User: A methionine on a target helix lies against two heavy-chain loops of my antibody Fv. The target is an HMA domain-containing protein from Campylobacter.

Target: MKKILLLAAICGAVFAQQTYELNVPNMNCGGCAKKIEDAAKGVKGVTAVSYDLKSKDVNITADNGVNVMDVVNAIQAKKYKVGIKE

Starting Fv: VH: QVQLQQSGPRLVRPSQTLSLTCAISGDSITKSIYFYSWIRQSPSRGLEWLGRTLSKNSGNDDYAVSVKSRITVNPDTSRNQFTLQLNSVTPEDTALYYCARRGALAVDTDDVTFYWGQGTLVTVSS VL: QSALTQPASVSGSPGQSITISCTGTSSDIGRSYDFSWYQQHPDKAPKVLLYEDSKRASGVSSRFSGSKSGNTASLTISGLQAEDQADYHCSSVASGNQTVFGGGTKLTVL

Predicted structure:
């Protein structure tokens, strides 16, 4: 939805955000996805998480300066293998 | 064959900035997701990790708590290298400095590779 | 003041097995997801032997094996050879993405 991008442009965004594309091959069900989402959202500065059970992709939106390895570590602590998409 | 070649000064005065460079040959710094690290070694402290950066993204830096206020590790994709800057050095920063590359997280992690530079002995003295 | 504790030295004869220990706190080693062992010959950079607790790096002999349980890790070298004489360091990615090293163990092969 372009509404989020438009709001950022209108406000002259004081803090830009960044996105990370992760892949979690063993995210096989909604329960798994919820655990992964909750783990990622627990990292300070992560503002949104979305996922697709078919592709196994997990997209992270976070404040600038959020270290992607903190998100990876949080998900791996729940015993899920995590890749960082190029 | 991947090689990490270090360069930089061998003598730095106290209060100055120590700058070291690690140039990569045989592979692009951006070919895959890699962790690039600086580690130093001294008789009194042994091996001491200083920091790491992720090869494809800026702002994904981790620094040792002991040097966090003084250190920056920067990739330079145009020169296929990464650098260490350590500000306000004292004689306690005298050490043999190494750069290193480790394969990072990928969907298929069957081949994690490890490379180290040759080492640079840096003396901090007036 | 190493975060990880190793014996200062160990020794063995050719053909024997030896074990080098590495211990730390729960936050430094027990919860680590990437625990590693390094071999370092004089005047050389460290070389990764094992990573992620017990995985052998490419080209490392199967004589090197490792385990980690709780807050203790072990490197075992079987069939000791003269070229195994070196310093051995353990390393862990501890909390806050902090990499820590042990103080090192000097292995002497008699």
């Amino acid at each position: 939805m372009k509404k989020i991008l438009l709001l950022a442009a209108i406000c002259g965004a004081v803090f830009a955000q960044q996105t990370y594309e992760l892949n979690v091959p063993n995210m096989n069900c909604g329960g798994c996805a919820k655990k992964i989402e909750d783990a990622a959202k627990g990292v300070k500065g992560v503002t949104a998480v979305s996922y697709d059970l078919k592709s196994k992709d997990v997209n992270i939106t976070a404040d600038n300066g959020v270290n992607v390895m903190d998100v990876v570590n949080a998900i791996q602590a729940k015993k899920y293998k995590v890749g960082i998409k190029e | 064959q991947v090689q990490l070649q270090q360069s930089g000064p061998r003598l730095v005065r106290p209060s100055q900035t120590l700058s070291l460079t690690c140039a990569i040959s045989g592979d692009s710094i951006t070919k895959s997701i890699y962790f690039y690290s600086w580690i130093r070694q001294s008789p009194s402290r042994g091996l001491e990790w200083l920091g790491r950066t992720l090869s494809k993204n800026s702002g994904n830096d981790d620094y040792a708590v002991s040097v966090k206020s003084r250190i920056t590790v920067n990739p330079d994709t145009s020169r296929n290298q990464f650098t260490l800057q350590l500000n306000s050095v004292t004689p306690e920063d005298t050490a043999l400095y190494y750069c290193a590359r480790r394969g990072a997280l990928a969907v298929d992690t069957d081949d994690v590779t490890f490379y180290w530079g040759q080492g640079t002995l840096v003396t901090v003295s007036s | 003041q190493s975060a990880l504790t190793q014996p200062a030295s160990v020794s063995g004869s050719p053909g024997q097995s030896i074990t080098i220990s590495c211990t730390g706190t729960s936050s430094d080693i027990g919860r680590s997801y990437d625990f590693s062992w390094y071999q370092q010959h004089p005047d050389k950079a460290p070389k990764v032997l094992l990573y992620e607790d017990s995985k052998r790096a490419s080209g490392v002999s199967s004589r090197f094996s490792g385990s980690k349980s709780g807050n203790t890790a072990s490197l075992t070298i079987s069939g000791l050879q003269a070229e195994d004489q070196a310093d051995y360091h353990c390393s862990s990615v501890a909390s806050g993405n902090q990499t820590v090293f042990g103080g090192g163990t000097k292995l002497t092969v008699l």

How should I judge mutations here?

Model: Compare each step with the baseline, the best design so far. All complexes are modeled, so contacts and outcomes are predictions rather than measurements. Numbering is sequential along each chain, not an antibody scheme.

User: What does heavy-chain N57Y + light-chain N97R do?

Model: Predicted binding is much stronger, making this the baseline. Heavy-chain Tyr57 keeps the contact with target Tyr20, reaches Ile84 and hydrogen-bonds to the Glu21 backbone. Light-chain Arg97 trades hydrogen bonds to target Asp70 and Asn73 for an Asp70 salt bridge and packing against Asn67 and Met69. Either larger side chain could be responsible.

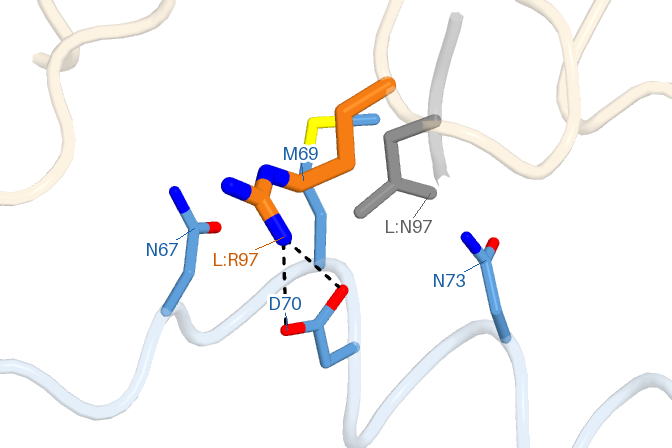
Light-chain N97R, old side chain gray and new orange, with target Asn67, Met69, Asp70 and Asn73 in blue. Only one of the repeated predictions is pictured each time, with dashes for its possible hydrogen bonds; the discussion ignores those that don't recur across predictions.

User: And heavy-chain K56F + D61R?

Model: It ranks far lower. Heavy-chain Lys56 pairs with target Glu21 in the baseline, while Asp61 only grazes target Asn67. Losing that salt bridge is a plausible cause, but the variant cannot be placed reliably.

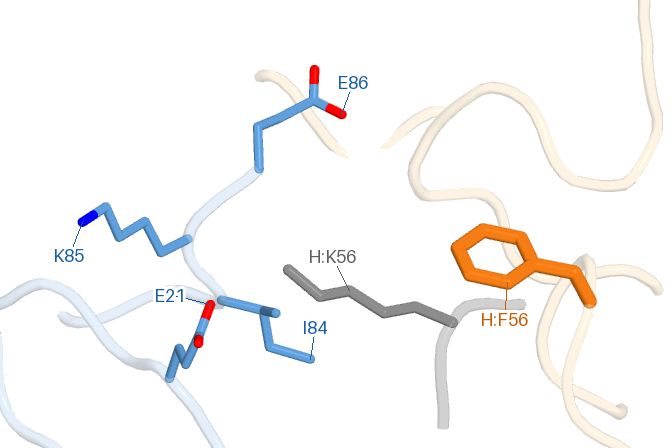
Heavy-chain K56F laid onto the earlier pose, near target Glu21, Lys85 and Glu86.

User: What about heavy-chain S32H + light-chain R97S?

Model: Predicted affinity is lower. Heavy-chain His32 preserves a hydrogen bond to target Glu86, but light-chain Ser97, short and neutral, gives up the salt bridge to target Asp70 and most nearby packing, the likelier cost.

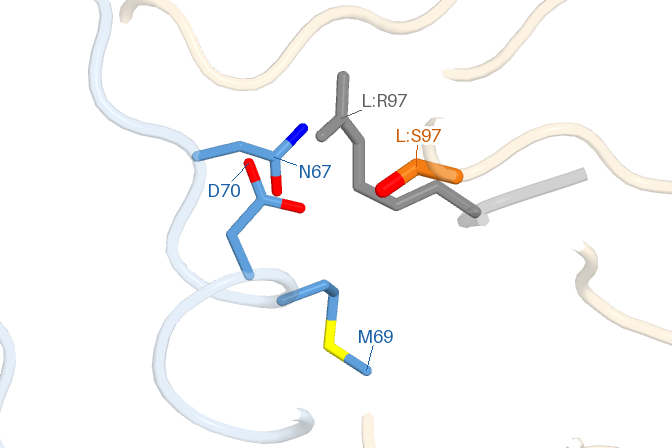
Light-chain R97S with target Asn67, Met69 and Asp70.

User: Light-chain R31L + S32P?

Model: This is expected to help and is carried forward. Neither old residue holds the target steadily. Now Leu31 rests against target Asn73 and Ala77, while Pro32 meets target Gln76 and Lys79, its backbone hydrogen-bonding to Gln76. Nonpolar side chains seem to suit this helix end.

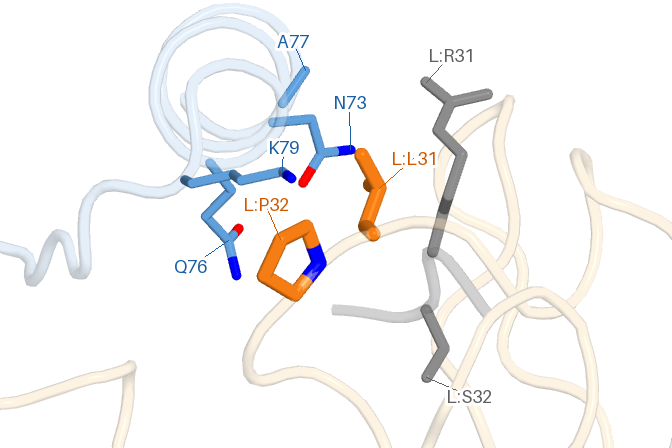
Light-chain R31L + S32P with target Asn73, Gln76, Ala77 and Lys79.

User: Heavy-chain I33H + light-chain L31Q?

Model: Predicted binding is about the same, so the baseline stays. Histidine lies against target Glu86 as isoleucine does. Glutamine loosens contact with target Asn73 and Ala77, but light-chain Pro32 picks up Ala77, perhaps compensating.

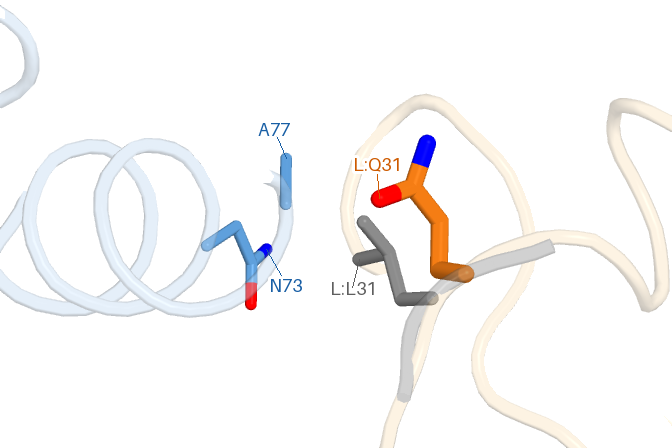
Light-chain L31Q with target Asn73 and Ala77.

User: How does heavy-chain S32R + I33A + light-chain Y33T fare?

Model: It ranks higher and becomes the baseline. Heavy-chain Arg32 lies against target Glu86, and heavy-chain Ala33 hydrogen-bonds to it through the backbone. Light-chain Thr33 surrenders tyrosine's packing on target Tyr80 and Lys81. Heavy-chain Leu105 also gains a backbone bond with target Ile84, but no single mutation can be credited.

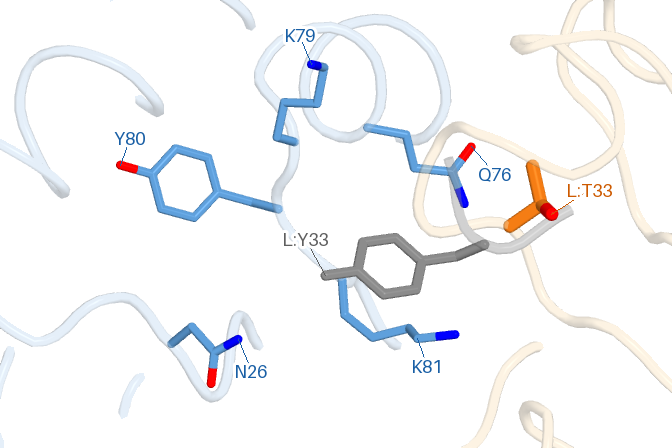
Light-chain Y33T with target Gln76, Tyr80 and Lys81.

User: Heavy-chain R32E + R52S + L105D?

Model: This is predicted to destabilize the complex greatly, and no trustworthy pose emerges. Aspartate would put charge where leucine covers nonpolar target Met69 and Ile84, and glutamate would face target Glu86. Both may cost binding, as may replacing heavy-chain Arg52, despite its marginal contact.

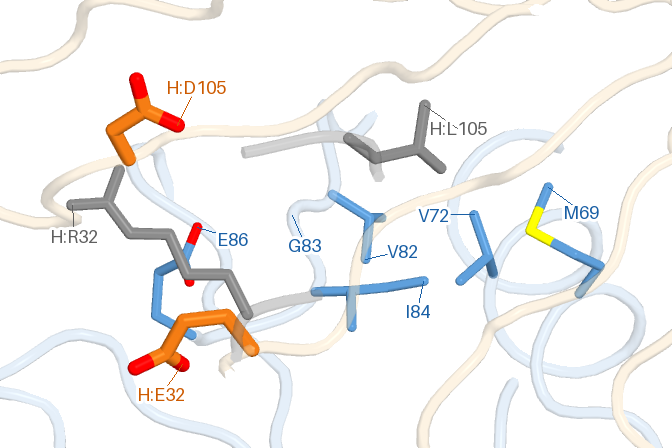
Heavy-chain L105D + R32E laid onto the earlier pose, near target Met69, Ile84 and Glu86.

User: Heavy-chain F35L + N60P?

Model: The ranking hardly moves, and neither is kept. Leucine loses only a faint touch on target Met69. Proline drops asparagine's hydrogen bonds to target Tyr20 and Val68 but bonds to Asn67 through its backbone. New bonds from heavy-chain Ser58 to target Gln18 may help offset the loss.

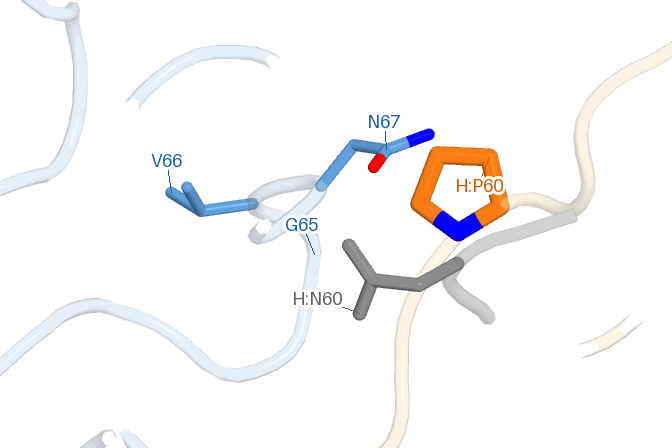
Heavy-chain N60P, the old binder laid onto the new pose, with target Gly65, Val66 and Asn67.

User: Heavy-chain V107I + light-chain P32N?

Model: Predicted binding is weaker. Isoleucine keeps valine's contacts with target Asn23 and Gly83. Asparagine holds only target Gln76, whereas proline also covers Lys79, Tyr80 and Lys81, so that shrunken footprint probably matters more.

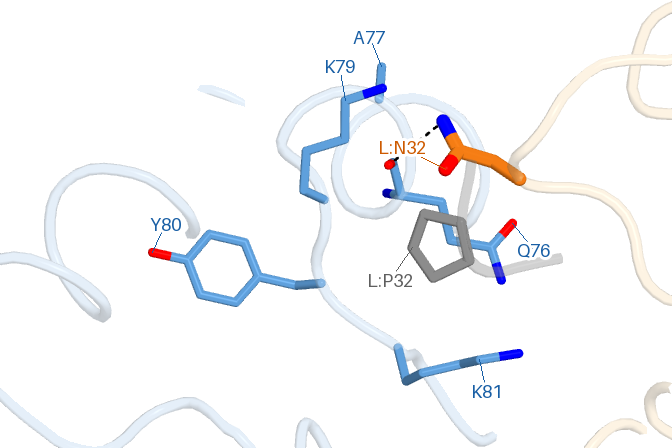
Light-chain P32N with target Gln76, Lys79, Tyr80 and Lys81.

User: What happens with heavy-chain R52P + light-chain L31V?

Model: It is expected to hurt badly, and there is no dependable pose to explain why. Proline might distort the heavy-chain loop, and valine might fall short of target Ala77 and Lys79, which leucine reaches.

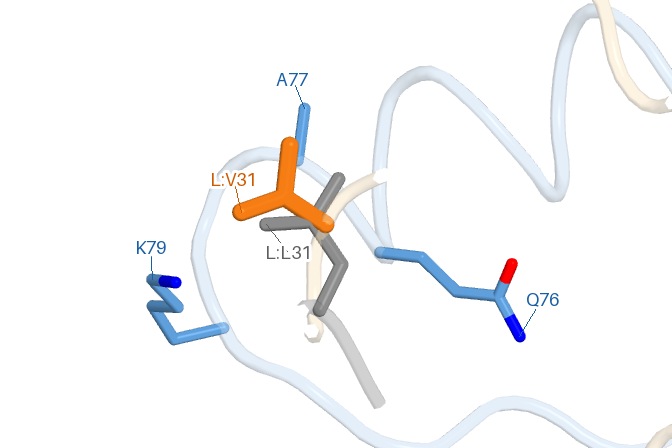
Light-chain L31V with target Gln76, Ala77 and Lys79.

User: Heavy-chain R32K + light-chain T33Y?

Model: Predicted affinity is essentially unchanged, and the baseline stands. Lysine keeps a positive side chain against target Glu86. Tyrosine regains target Tyr80 and Lys81 without net benefit, suggesting that its packing is optional.

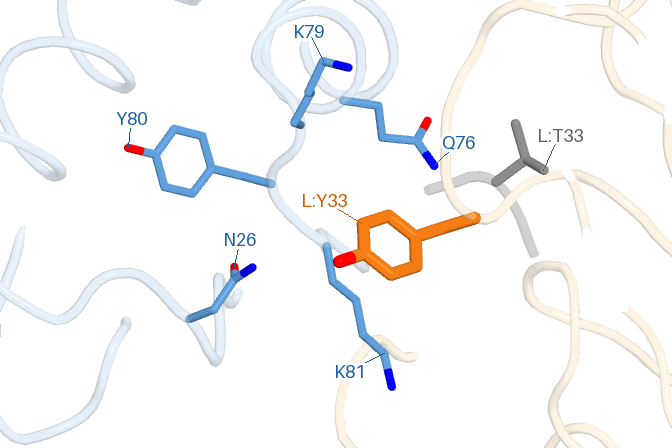
Light-chain T33Y with target Gln76, Tyr80 and Lys81.

User: Light-chain P32S + R97N?

Model: Restoring these starting residues ranks lower. Serine loses proline's hold on the target from Gln76 to Lys81. Asparagine hydrogen-bonds to target Asp70 and Asn73 but cannot form a salt bridge. Both losses probably contribute.

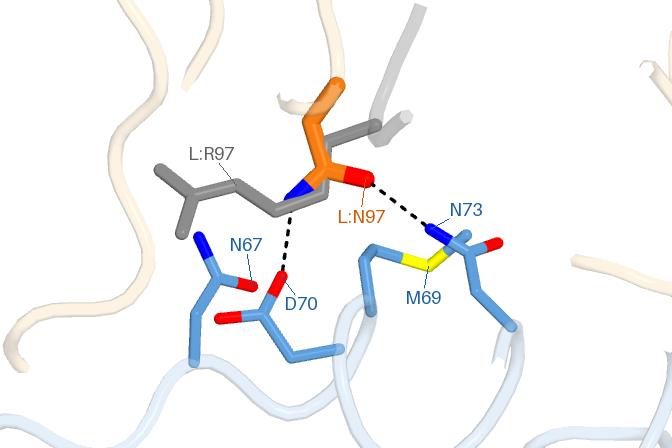
Light-chain R97N with target Asn67, Met69, Asp70 and Asn73.

User: Heavy-chain K56E + light-chain D53E?

Model: Predicted affinity is far lower. Heavy-chain Glu56 forfeits the salt bridge to target Glu21 and hydrogen bonds to the Lys85 and Glu86 backbones. The light-chain mutation loses only a glancing contact with target Lys81, so charge reversal beside an acidic patch is the likelier cause.

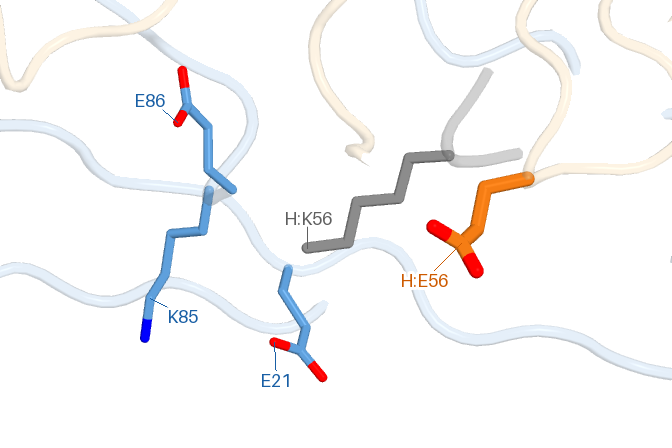
Heavy-chain K56E with target Glu21, Lys85 and Glu86.

User: Heavy-chain R32Y + N60S + light-chain S95E?

Model: This step ranks far lower. Tyrosine still touches target Glu86, though without a positive charge. Serine keeps the bond to target Val68 but loses Tyr20, and glutamate finds no steady partner. The contacts do not single out a cause.

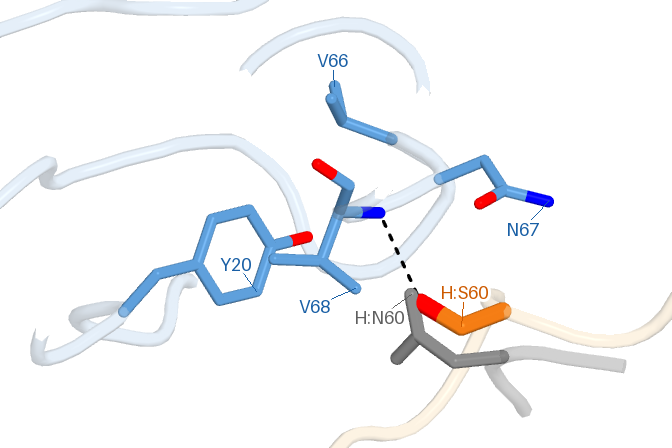
Heavy-chain N60S with target Tyr20, Asn67 and Val68.

User: What does heavy-chain G103R + D108S do?

Model: It is predicted to stabilize the complex and becomes the baseline. Where glycine has no lasting contact, arginine forms a salt bridge with target Glu86 and a hydrogen bond to the Ile84 backbone. Heavy-chain position 108 has no steady contact either way, though removing its negative charge may also help.

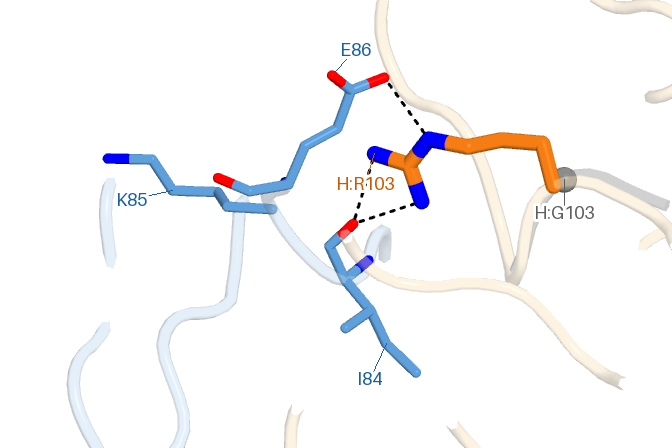
Heavy-chain G103R with target Ile84, Lys85 and Glu86.

User: Heavy-chain Y57R + R103T + L105F?

Model: Together they are expected to hurt. Arginine stays on target Tyr20 but swaps the Glu21 backbone bond for others. Threonine loses the salt bridge to target Glu86, and phenylalanine covers leucine's patch without the backbone bond to target Ile84. Heavy-chain Lys56 also loses its salt bridge, so the blame may be shared.

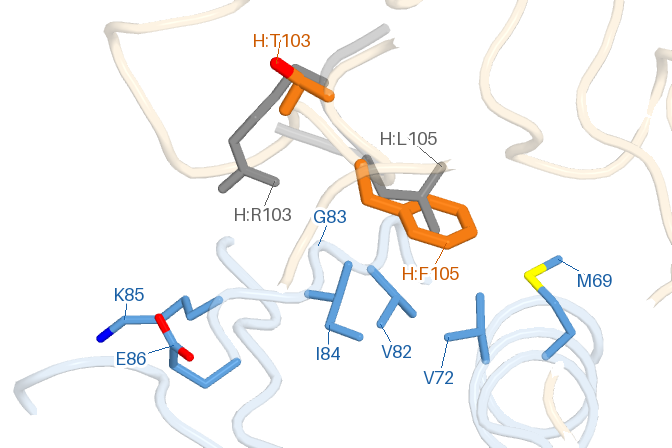
Heavy-chain L105F + R103T with target Met69, Val72, Ile84 and Glu86.

User: Heavy-chain L105Y + light-chain R97S?

Model: Predicted binding is weaker. Tyrosine keeps leucine's packing and hydrogen-bonds to target Gln76, but loses the Ile84 backbone bond, perhaps through its bulk. Serine again removes the salt bridge to target Asp70, so the ring may not be at fault.

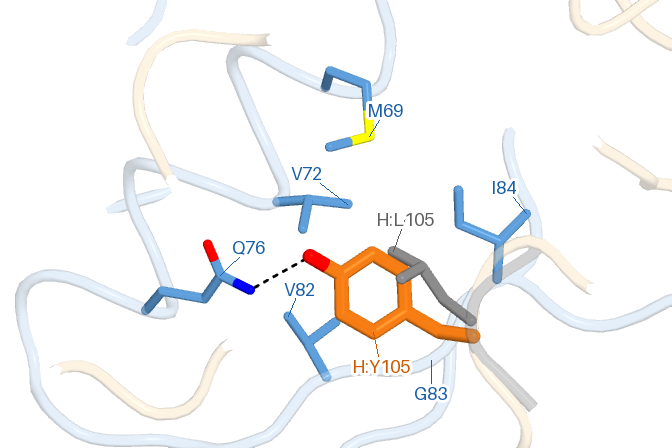
Heavy-chain L105Y with target Met69, Val72, Gln76 and Ile84.

User: Which design is best overall, and what does this target want?

Model: The best carries heavy-chain S32R + I33A + N57Y + G103R + D108S and light-chain R31L + S32P + Y33T + N97R. Its predicted binding is far stronger than the start's, with a confidently modeled interface.

Final Fv: VH: QVQLQQSGPRLVRPSQTLSLTCAISGDSITKRAYFYSWIRQSPSRGLEWLGRTLSKYSGNDDYAVSVKSRITVNPDTSRNQFTLQLNSVTPEDTALYYCARRRALAVSTDDVTFYWGQGTLVTVSS VL: QSALTQPASVSGSPGQSITISCTGTSSDIGLPTDFSWYQQHPDKAPKVLLYEDSKRASGVSSRFSGSKSGNTASLTISGLQAEDQADYHCSSVASGRQTVFGGGTKLTVL

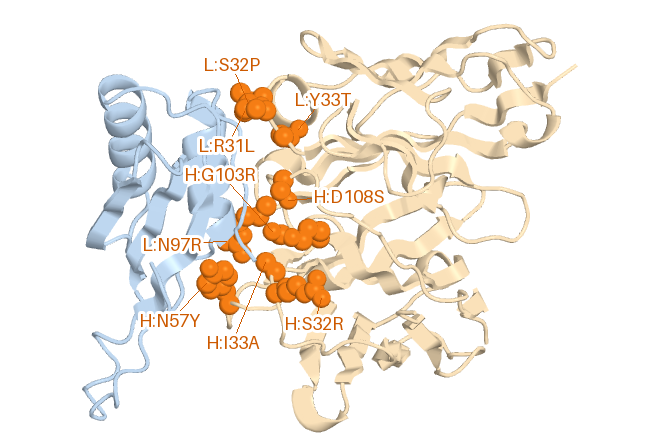
The final complex, target pale blue and binder pale orange, with side chains that differ from the start as orange spheres.

The predictions favor positive side chains facing the target's acids: heavy-chain Lys56 at Glu21, heavy-chain Arg103 at Glu86 and light-chain Arg97 at Asp70. Between them, they favor heavy-chain Leu105, covering target Met69, Val72, Gly83 and Ile84 while pairing with the Ile84 backbone. At the edges, they favor aromatic heavy-chain Tyr57 on target Tyr20, and compact light-chain Pro32 against target Gln76 and the following loop.

Since mutations come in groups, individual preferences remain inferences. The predictions argue against acids at heavy-chain 56 or 105, short neutral residues at light-chain 97 and small polar ones at light-chain 32. More tentatively, they disfavor aromatic rings at heavy-chain 105 and replacing heavy-chain Arg52.